Mutating an antibody Fv against a HIRAN domain-containing protein

The surface covered by this antibody spanned helices, strands and loops of a HIRAN domain-containing protein from Bacteroidota. It was rich in acidic side chains, with a few basic ones among them and a small hydrophobic patch on the helical part.

The target sequence was: MNRTHFFKYLFLGLTGLMFFRKSRGNAQDKRCEIRLCSPFVAGFQYYDGFDVRHLLCTDDLLFLKREPANARDCYAIEVFQGEAKLGYLPRDENKVVARMMDQGVKVKARIVDIDQEESYYHKIKMKVFYEI

The starting Fv was: VH: DVQLQESGPSLVKPSQTLSLTCSVTGDSISSGRWSWIRKFPGNRLEYMGYVSEGGSTYYNPSLKSRISITRDTSKNQYYLDLNSVTTEDTATYYCANHKLNYWGQGTLVTVSA VL: DIVLTQSPATLSVTPGNSVSLSCRASQSVRQFLHWYQQKSHESPRLLIKYANMLESGIPSRFRGRGRGTRFRLSINSVETEDFGMYFCQQKQHIPSTFGGGTKLEIK

In silico complex, binder last:
């Protein structure tokens, strides 16, 4: 049993023409992206980011996970690439996004810029959005 | 230097709850993610789940209705509860950090009547 | 679930020779594939992370390569302490899964 089932639901686009094509919907079901914010990933240095920093690419899809039990921030939203935790949405930009996710909105993110400074951290800028 | 040690009963009867403790030294459990993994007879490994530094959990869907992973940060321990066990749950159980570069020694739990 | 198929199931080798172990994923796991060694009566030991990054303290005779669906672990000049089980693990897709293992044994 795996989370691939959930991932498939995020990217499925079905049309009558595509019954015989197992497409992820890129060519037949283009949705409008509504940008919510474009923050840097907070806390990148403290989780798995250092281990995967050279594997991250612009346009990589990121998985967002609500962490309502977080004792320091009930609006916390974790940011992942695969199972690698990259950090969080910044606290000062997460409340509206968290409330939308708690209401069932499928909020997504992708990497839009990577700054690989020699000072042992990488600033990862992401676009946080939902689709109509 | 991080060290993990599993503790708990080695024999559990069917339908009961399997309960294990992982004691961690050399790092605070509130600063990382901490996992349970099991190895069945026949060398098949299964990733069971984790508890995060923020207290949230992830459970393998194959176990979701039966598994609970909790922690006590004041004791620097985290726990596995697996409900309604059957003989198919007989395995060696390991605790490990998320990166799986520090593992406990493993504890064999046999489920038998 | 992502199935990882390891081959061969058993590999017999004389110490000093080199070997290569295979791990094939049912779907792309990019480079989110890790290799572990487990000797008898020991816990698993991380050898290679993210397909090709050698874990600290692991001898340089171990080398990982691959991306996508096909991965290999090479051991150059096998030593007697290298015998045991080898497992691959993917962490790209939830749930994380392991391969069935390859037993490396003395010939």
């Amino acid at each position: 049993m795996n989370r691939t089932h959930f991932f498939k639901y995020l990217f499925l686009g079905l049309t009558g023409l595509m019954f015989f094509r197992k497409s992820r919907g890129n060519a037949q079901d283009k949705r409008c992206e509504i940008r919510l914010c474009s923050p840097f990933v907070a806390g990148f240095q403290y989780y798995d980011g250092f281990d995967v920093r050279h594997l991250l690419c612009t346009d990589d899809l990121l998985f967002l996970k609500r962490e309502p039990a977080n004792a320091r921030d009930c609006y916390a939203i974790e940011v992942f690439q695969g199972e690698a935790k990259l950090g969080y949405l910044p606290r000062d930009e997460n409340k509206v996004v968290a409330r939308m996710m708690d209401q069932g909105v499928k909020v997504k993110a992708r990497i839009v810029d990577i700054d690989q400074e020699e000072s042992y951290y990488h600033k990862i800028k992401m676009k946080v959005f939902y689709e109509i | 230097d991080v060290q993990l040690q599993e503790s708990g009963p080695s024999l559990v009867k069917p339908s009961q709850t399997l309960s294990l403790t992982c004691s961690v030294t050399g790092d605070s459990i509130s600063s990382g993610r901490w996992s349970w993994i099991r190895k069945f007879p026949g060398n098949r490994l299964e990733y069971m789940g984790y508890v995060s530094e923020g207290g949230s959990t992830y459970y393998n869907p194959s176990l979701k209705s039966r598994i609970s992973i909790t922690r006590d940060t004041s004791k620097n321990q985290y726990y596995l509860d697996l409900n309604s066990v059957t003989t198919e749950d007989t395995a060696t159980y390991y605790c490990a950090n998320h990166k799986l570069n520090y593992w406990g020694q493993g504890t064999l739990v046999t489920v038998s009547a | 679930d992502i199935v990882l198929t390891q081959s061969p199931a058993t590999l017999s080798v004389t110490p000093g020779n080199s070997v290569s172990l295979s791990c094939r994923a049912s779907q792309s796991v990019r480079q989110f594939l890790h290799w572990y060694q487990q000797k008898s009566h020991e816990s698993p030991r991380l050898l290679i992370k993210y397909a090709n990054m050698l874990e600290s303290g692991i001898p340089s005779r171990f080398r990982g390569r691959g991306r996508g669906t096909r991965f290999r672990l090479s051991i150059n000049s096998v030593e007697t302490e290298d015998f045991g089980m080898y497992f691959c693990q993917q962490k790209q897709h939830i749930p994380s899964t392991f391969g069935g293992g390859t037993k490396l044994e003395i010939k």

Every structure described here, and every gain, loss or lack of change in binding, was computed rather than measured. Residues marked heavy or light belong to the antibody and all others to the target, and numbering runs sequentially along each chain, without an antibody scheme. A script chose the mutations and made them on the parent, the best design up to that point.

In trial 1, heavy G54W left the Fv a predicted binder about as good as the parent. The glycine, in CDR-H2, had only grazed a target loop, whereas the tryptophan lay against E67, N70, A71 and R72. However, heavy S52 and heavy S56 lost their hydrogen bonds to E67, and heavy E53 came close to that like charge. These costs may have cancelled the new packing and a new hydrogen bond from heavy Y50 to K65. The mutation was not kept.

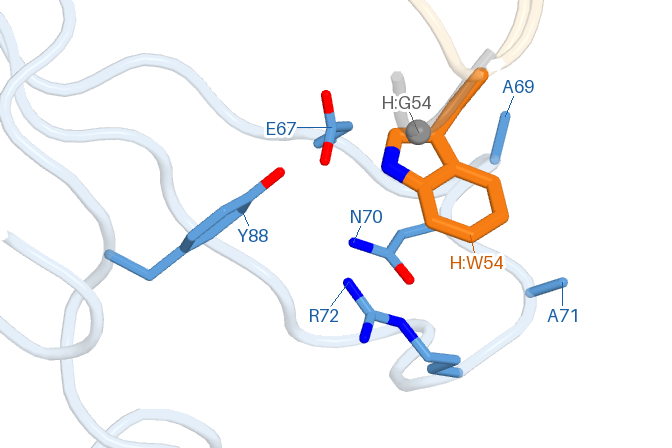
Heavy G54W, with the old residue in gray, the new one in orange and target residues E67, A69, N70, A71, R72 and Y88 in blue. Dashes in these pictures mark polar contacts in a single prediction; the text counts only contacts that most of the models share.

On the prediction for trial 2, heavy R33K made binding far weaker. The arginine, in CDR-H1, had formed a salt bridge with target D48. With lysine the complex could not be modelled reliably, so there were no new contacts to inspect. Since the charge was conserved, the arginine's reach or its flat, hydrogen-bonding guanidinium group was probably what mattered. The arginine stayed.

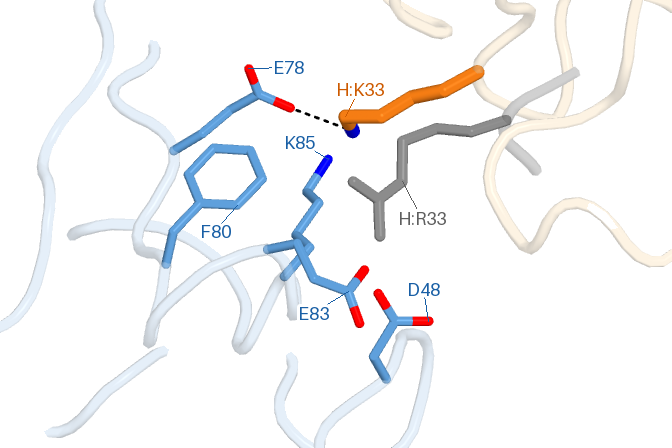
Heavy R33K, shown with target D48, E78, F80, E83 and K85.

Trial 3 altered CDR-L1 by light Q31I and light F32T, and the modelled grip on the target was greatly loosened. The glutamine had rested on target L55 and the phenylalanine on Q81, but the mutant had no dependable placement. Exchanging an aromatic ring for a small threonine could have removed useful packing, although the damage could not be assigned to either mutation. Both were dropped.

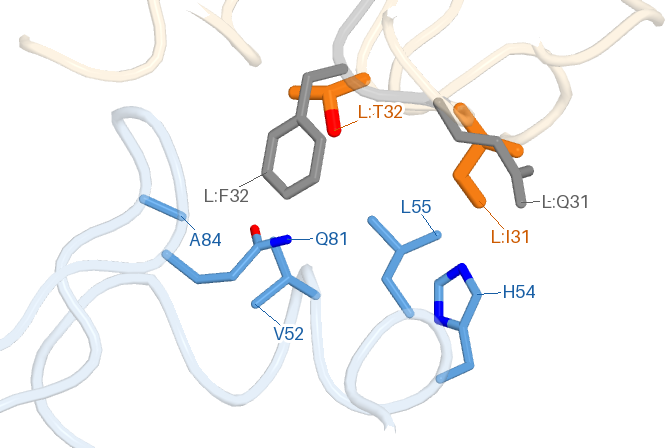
Light Q31I and light F32T, with target V52, H54, L55, Q81 and A84.

In trial 4, heavy S52D with light K91Y left a weaker predicted binder. The serine, in CDR-H2, had hydrogen-bonded to target E67. Aspartate formed a salt bridge with K65 but sat near the carboxylates of E67 and E78. The Fv shifted, parting heavy S56 from E67 and light Y50 from D51. In CDR-L3 the tyrosine preserved the lysine's backbone hydrogen bond and packing with E83. Repulsion at the aspartate was thus a plausible cause, though it was not tested alone, and the parent stood.

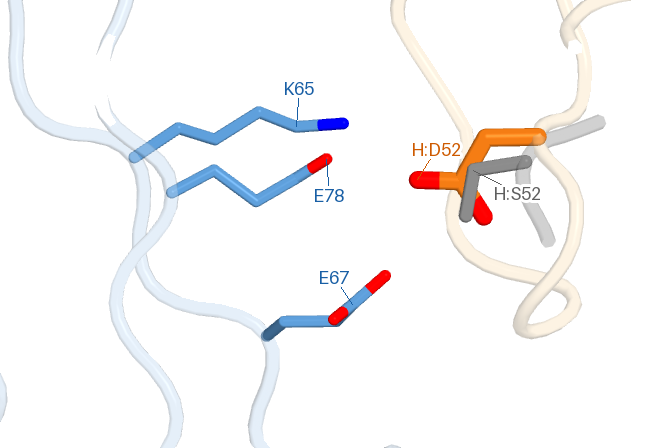
Heavy S52D beside target K65, E67 and E78.

As computed in trial 5, heavy E53P made binding weaker. This CDR-H2 glutamate had leaned on target Y47 and paired with K85, while proline held no lasting contact. The binding position shifted, and heavy H98 exchanged its hydrogen bond to D48 for one to the backbone of E83. Losing the salt bridge and constraining the loop could both have contributed. The glutamate was retained.

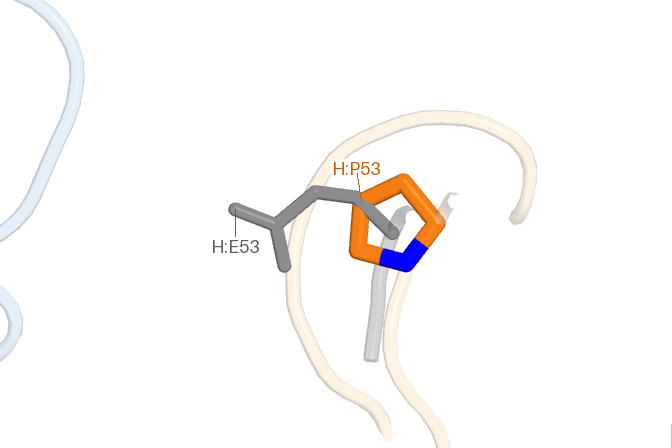
Heavy E53P, with the old binder laid onto the new pose and no target residue near enough to draw.

Trial 6 introduced heavy S52N, and the predicted grip tightened. Serine had hydrogen-bonded to target E67, and asparagine kept that bond while also reaching E78. A neutral amide can donate hydrogen bonds to neighbouring carboxylates without the repulsion an aspartate meets, which probably explained the gain. Heavy H98 lost its bond to D48, but the design still became the new parent.

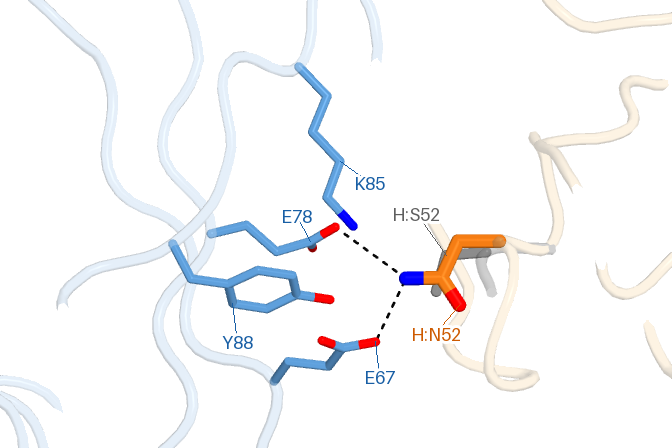
Heavy S52N among target E67, E78, K85 and Y88.

In trial 7, heavy S56V with light Y50E left a far weaker binder by prediction. The serine, in CDR-H2, had touched and hydrogen-bonded to target E67, and the tyrosine, in CDR-L2, had covered V52 and L55. No trustworthy complex emerged for the mutant. A valine side chain cannot hydrogen-bond, and glutamate would bring charge onto a hydrophobic patch beside D51, so either mutation might have done harm. Neither was carried forward.

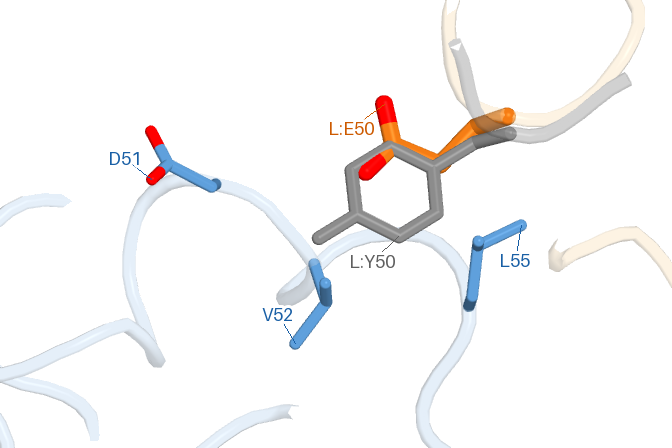
Light Y50E, with target D51, V52 and L55.

On the prediction for trial 8, heavy S56Y with heavy H98Q made binding weaker. The tyrosine gave up the serine's hydrogen bond to target E67, but lay against E67 and A69 and bonded to the backbone of A69 and N70. In CDR-H3, the histidine had bonded to the backbone of E83, whereas glutamine only brushed D48 and E83. The contacts did not reveal which mutation was responsible, and the pair was discarded.

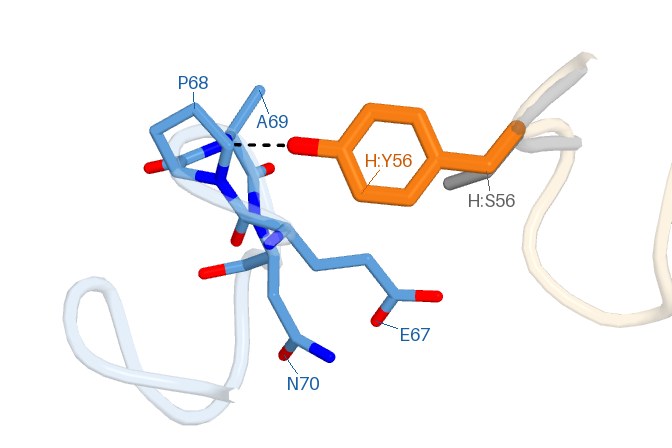
Heavy S56Y near target E67, P68, A69 and N70, with the old binder laid onto the new pose.

Trial 9 changed the Fv by heavy R33W and heavy N52F, and its computed hold slackened sharply. In the parent, the arginine paired with target D48, bonded to the backbone of E83 and rested against K85, while the asparagine bonded to E67 and E78. The mutant could not be placed with any certainty. Bulky aromatic rings were presumably poor substitutes for polar groups among so many charges, and the parent was unchanged.

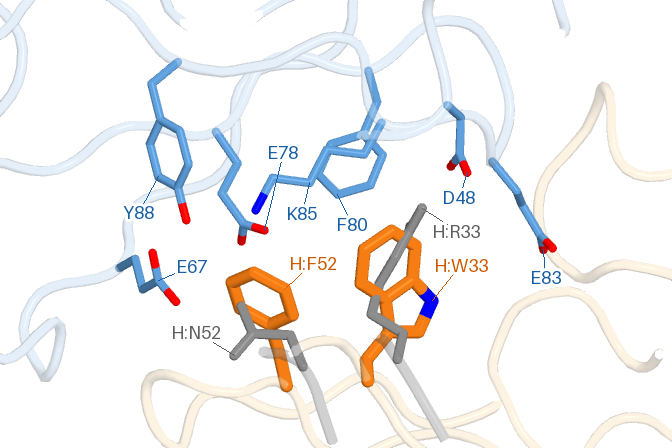
Heavy R33W and heavy N52F, with target residues including D48, E67, E78, E83 and K85.

In trial 10, light Y50L left a roughly equal predicted binder. Tyrosine had covered target V52 and L55, and leucine kept contact with L55 alone. This suggested that a hydrophobic side chain was enough here, without a ring or hydroxyl, a reading consistent with the poor result of the pair containing light Y50E. With nothing gained, the tyrosine stayed.

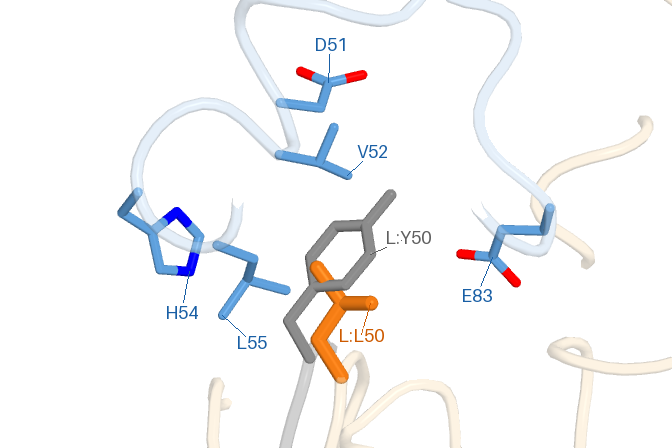
Light Y50L, with target D51, V52, H54, L55 and E83.

As modelled in trial 11, heavy H98V made binding little different. Valine lost the histidine's hydrogen bond to the backbone of target E83 and found no stable partner. Elsewhere, heavy Y58 gained contact with K65 and a hydrogen bond to E78, while heavy T57 lost its backbone bond to K65 and light K91 its packing with E83. The histidine seemed dispensable, perhaps because other contacts compensated, but the valine was not adopted.

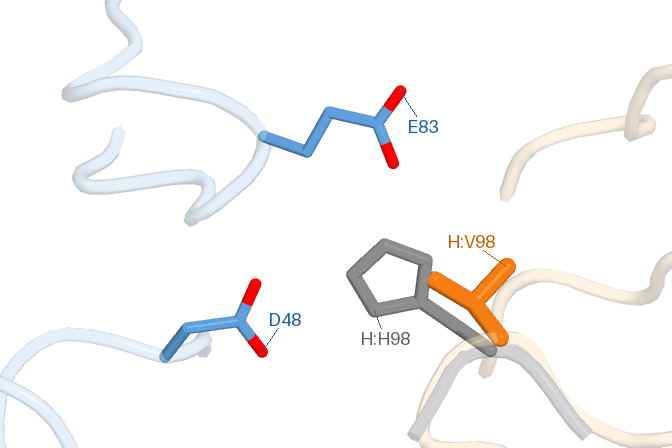
Heavy H98V, shown with target D48 and E83.

Trial 12 altered CDR-L3 by light Q92L, and the expected grip stayed much as it was. Glutamine and leucine each only skimmed target G82, so the added hydrophobic surface apparently had little to bury itself against. The parent kept its glutamine.

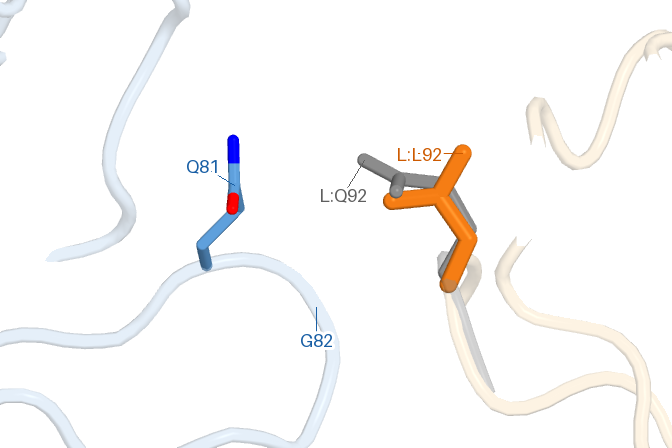
Light Q92L beside target Q81 and G82.

In trial 13, heavy H98D left a weaker predicted binder. In place of the histidine's bond to the backbone of target E83, aspartate put a negative charge near D48. The Fv moved, and heavy E53 came away from Y47. Because valine had given up the same hydrogen bond at no clear cost, repulsion was the likelier explanation. The mutation was rejected.

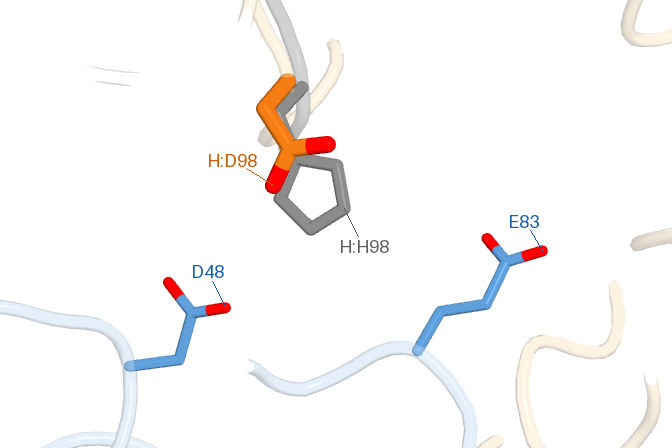
Heavy H98D, shown with target D48 and E83.

On the prediction for trial 14, light K91S made binding stronger. Like the lysine, serine sat against target E83 and shared a backbone-to-backbone hydrogen bond with it. The gains lay elsewhere, as heavy H98 bonded to D48 again and light Q92 bonded to Q81. The lysine had made no salt bridge despite its acidic neighbour, and a smaller residue may have let the surrounding loops settle. This design, carrying heavy S52N as well, became the parent.

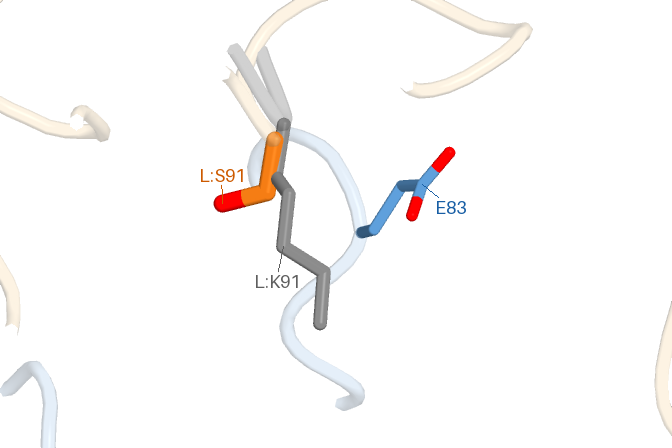
Light K91S next to target E83.

Trial 15 combined heavy G54W with light R30K, and the modelled grip tightened. Where glycine had made no persistent contact, tryptophan lay across target E67, N70, A71 and R72. In CDR-L1, lysine kept the arginine's salt bridge with D60 but not its bond to the backbone of L55. Heavy N52 lost its bond to E78, and heavy E53 drew away both from Y47 and from the like charge of E78. The new packing may have helped, but the tryptophan alone had been neutral in the starting design and the lysine was never tried alone, so neither could take the credit. Both were carried forward.

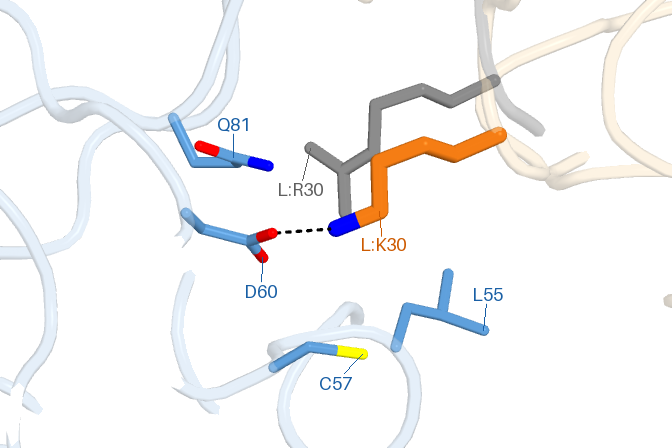
Light R30K, with target L55, C57, D60 and Q81.

In trial 16, heavy R33Q with light F32L left a far weaker predicted binder. Glutamine lost the arginine's salt bridge with target D48 and its bond to the backbone of E83, merely grazing E78, F80 and K85. The phenylalanine had spanned V52, L55 and Q81, whereas leucine scarcely reached Q81 and G82. Light Q92 also lost its bond to Q81. Both sites gave up contacts, so their shares of the loss were unknown, and the parent stood.

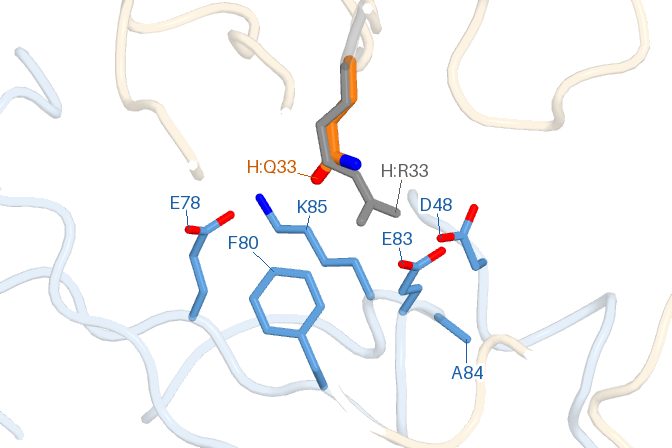
Heavy R33Q, with target D48, E78, F80, E83, A84 and K85.

The best design overall came from trial 15 and carried heavy S52N, heavy G54W, light R30K and light K91S. It was predicted to be a far better binder than the start, with a confidently modelled interface.

Its sequence was: VH: DVQLQESGPSLVKPSQTLSLTCSVTGDSISSGRWSWIRKFPGNRLEYMGYVNEWGSTYYNPSLKSRISITRDTSKNQYYLDLNSVTTEDTATYYCANHKLNYWGQGTLVTVSA VL: DIVLTQSPATLSVTPGNSVSLSCRASQSVKQFLHWYQQKSHESPRLLIKYANMLESGIPSRFRGRGRGTRFRLSINSVETEDFGMYFCQQSQHIPSTFGGGTKLEIK

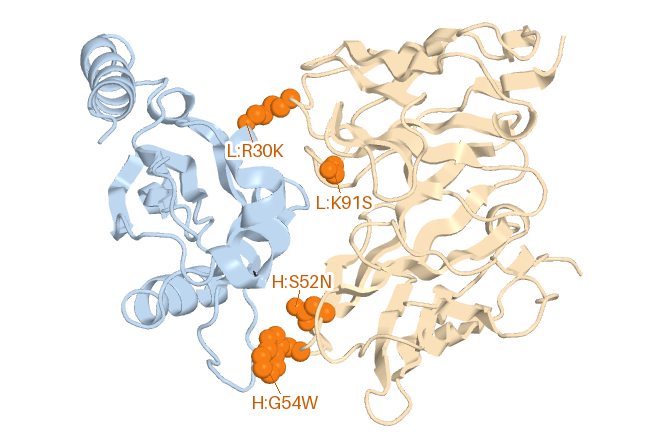
The whole final complex, with the target in pale blue, the binder in pale orange and the side chains that differ from the start as orange spheres.

Taken together, the predictions favored positive charges and neutral hydrogen-bond donors facing the target's acids. The clearest case was arginine at heavy 33, against D48 and the backbone of E83, where even lysine would not serve. Asparagine suited heavy 52 beside E67, while heavy K99 paired with D51 and light K30 with D60. Glutamate was preferred to proline at heavy 53, where it had first paired with K85. Light 91 held E83 through its backbone and did well with a small serine.

For packing, the predictions favored keeping light F32 and a hydrophobic residue at light 50 over V52 and L55, although the phenylalanine was only ever changed alongside another residue. They also accommodated tryptophan at heavy 54 against the loop from E67 to R72. They argued against acidic residues at heavy 98 and, on the less direct evidence of paired mutations, against acids at heavy 52 and light 50 and aromatic rings at heavy 33 and heavy 52.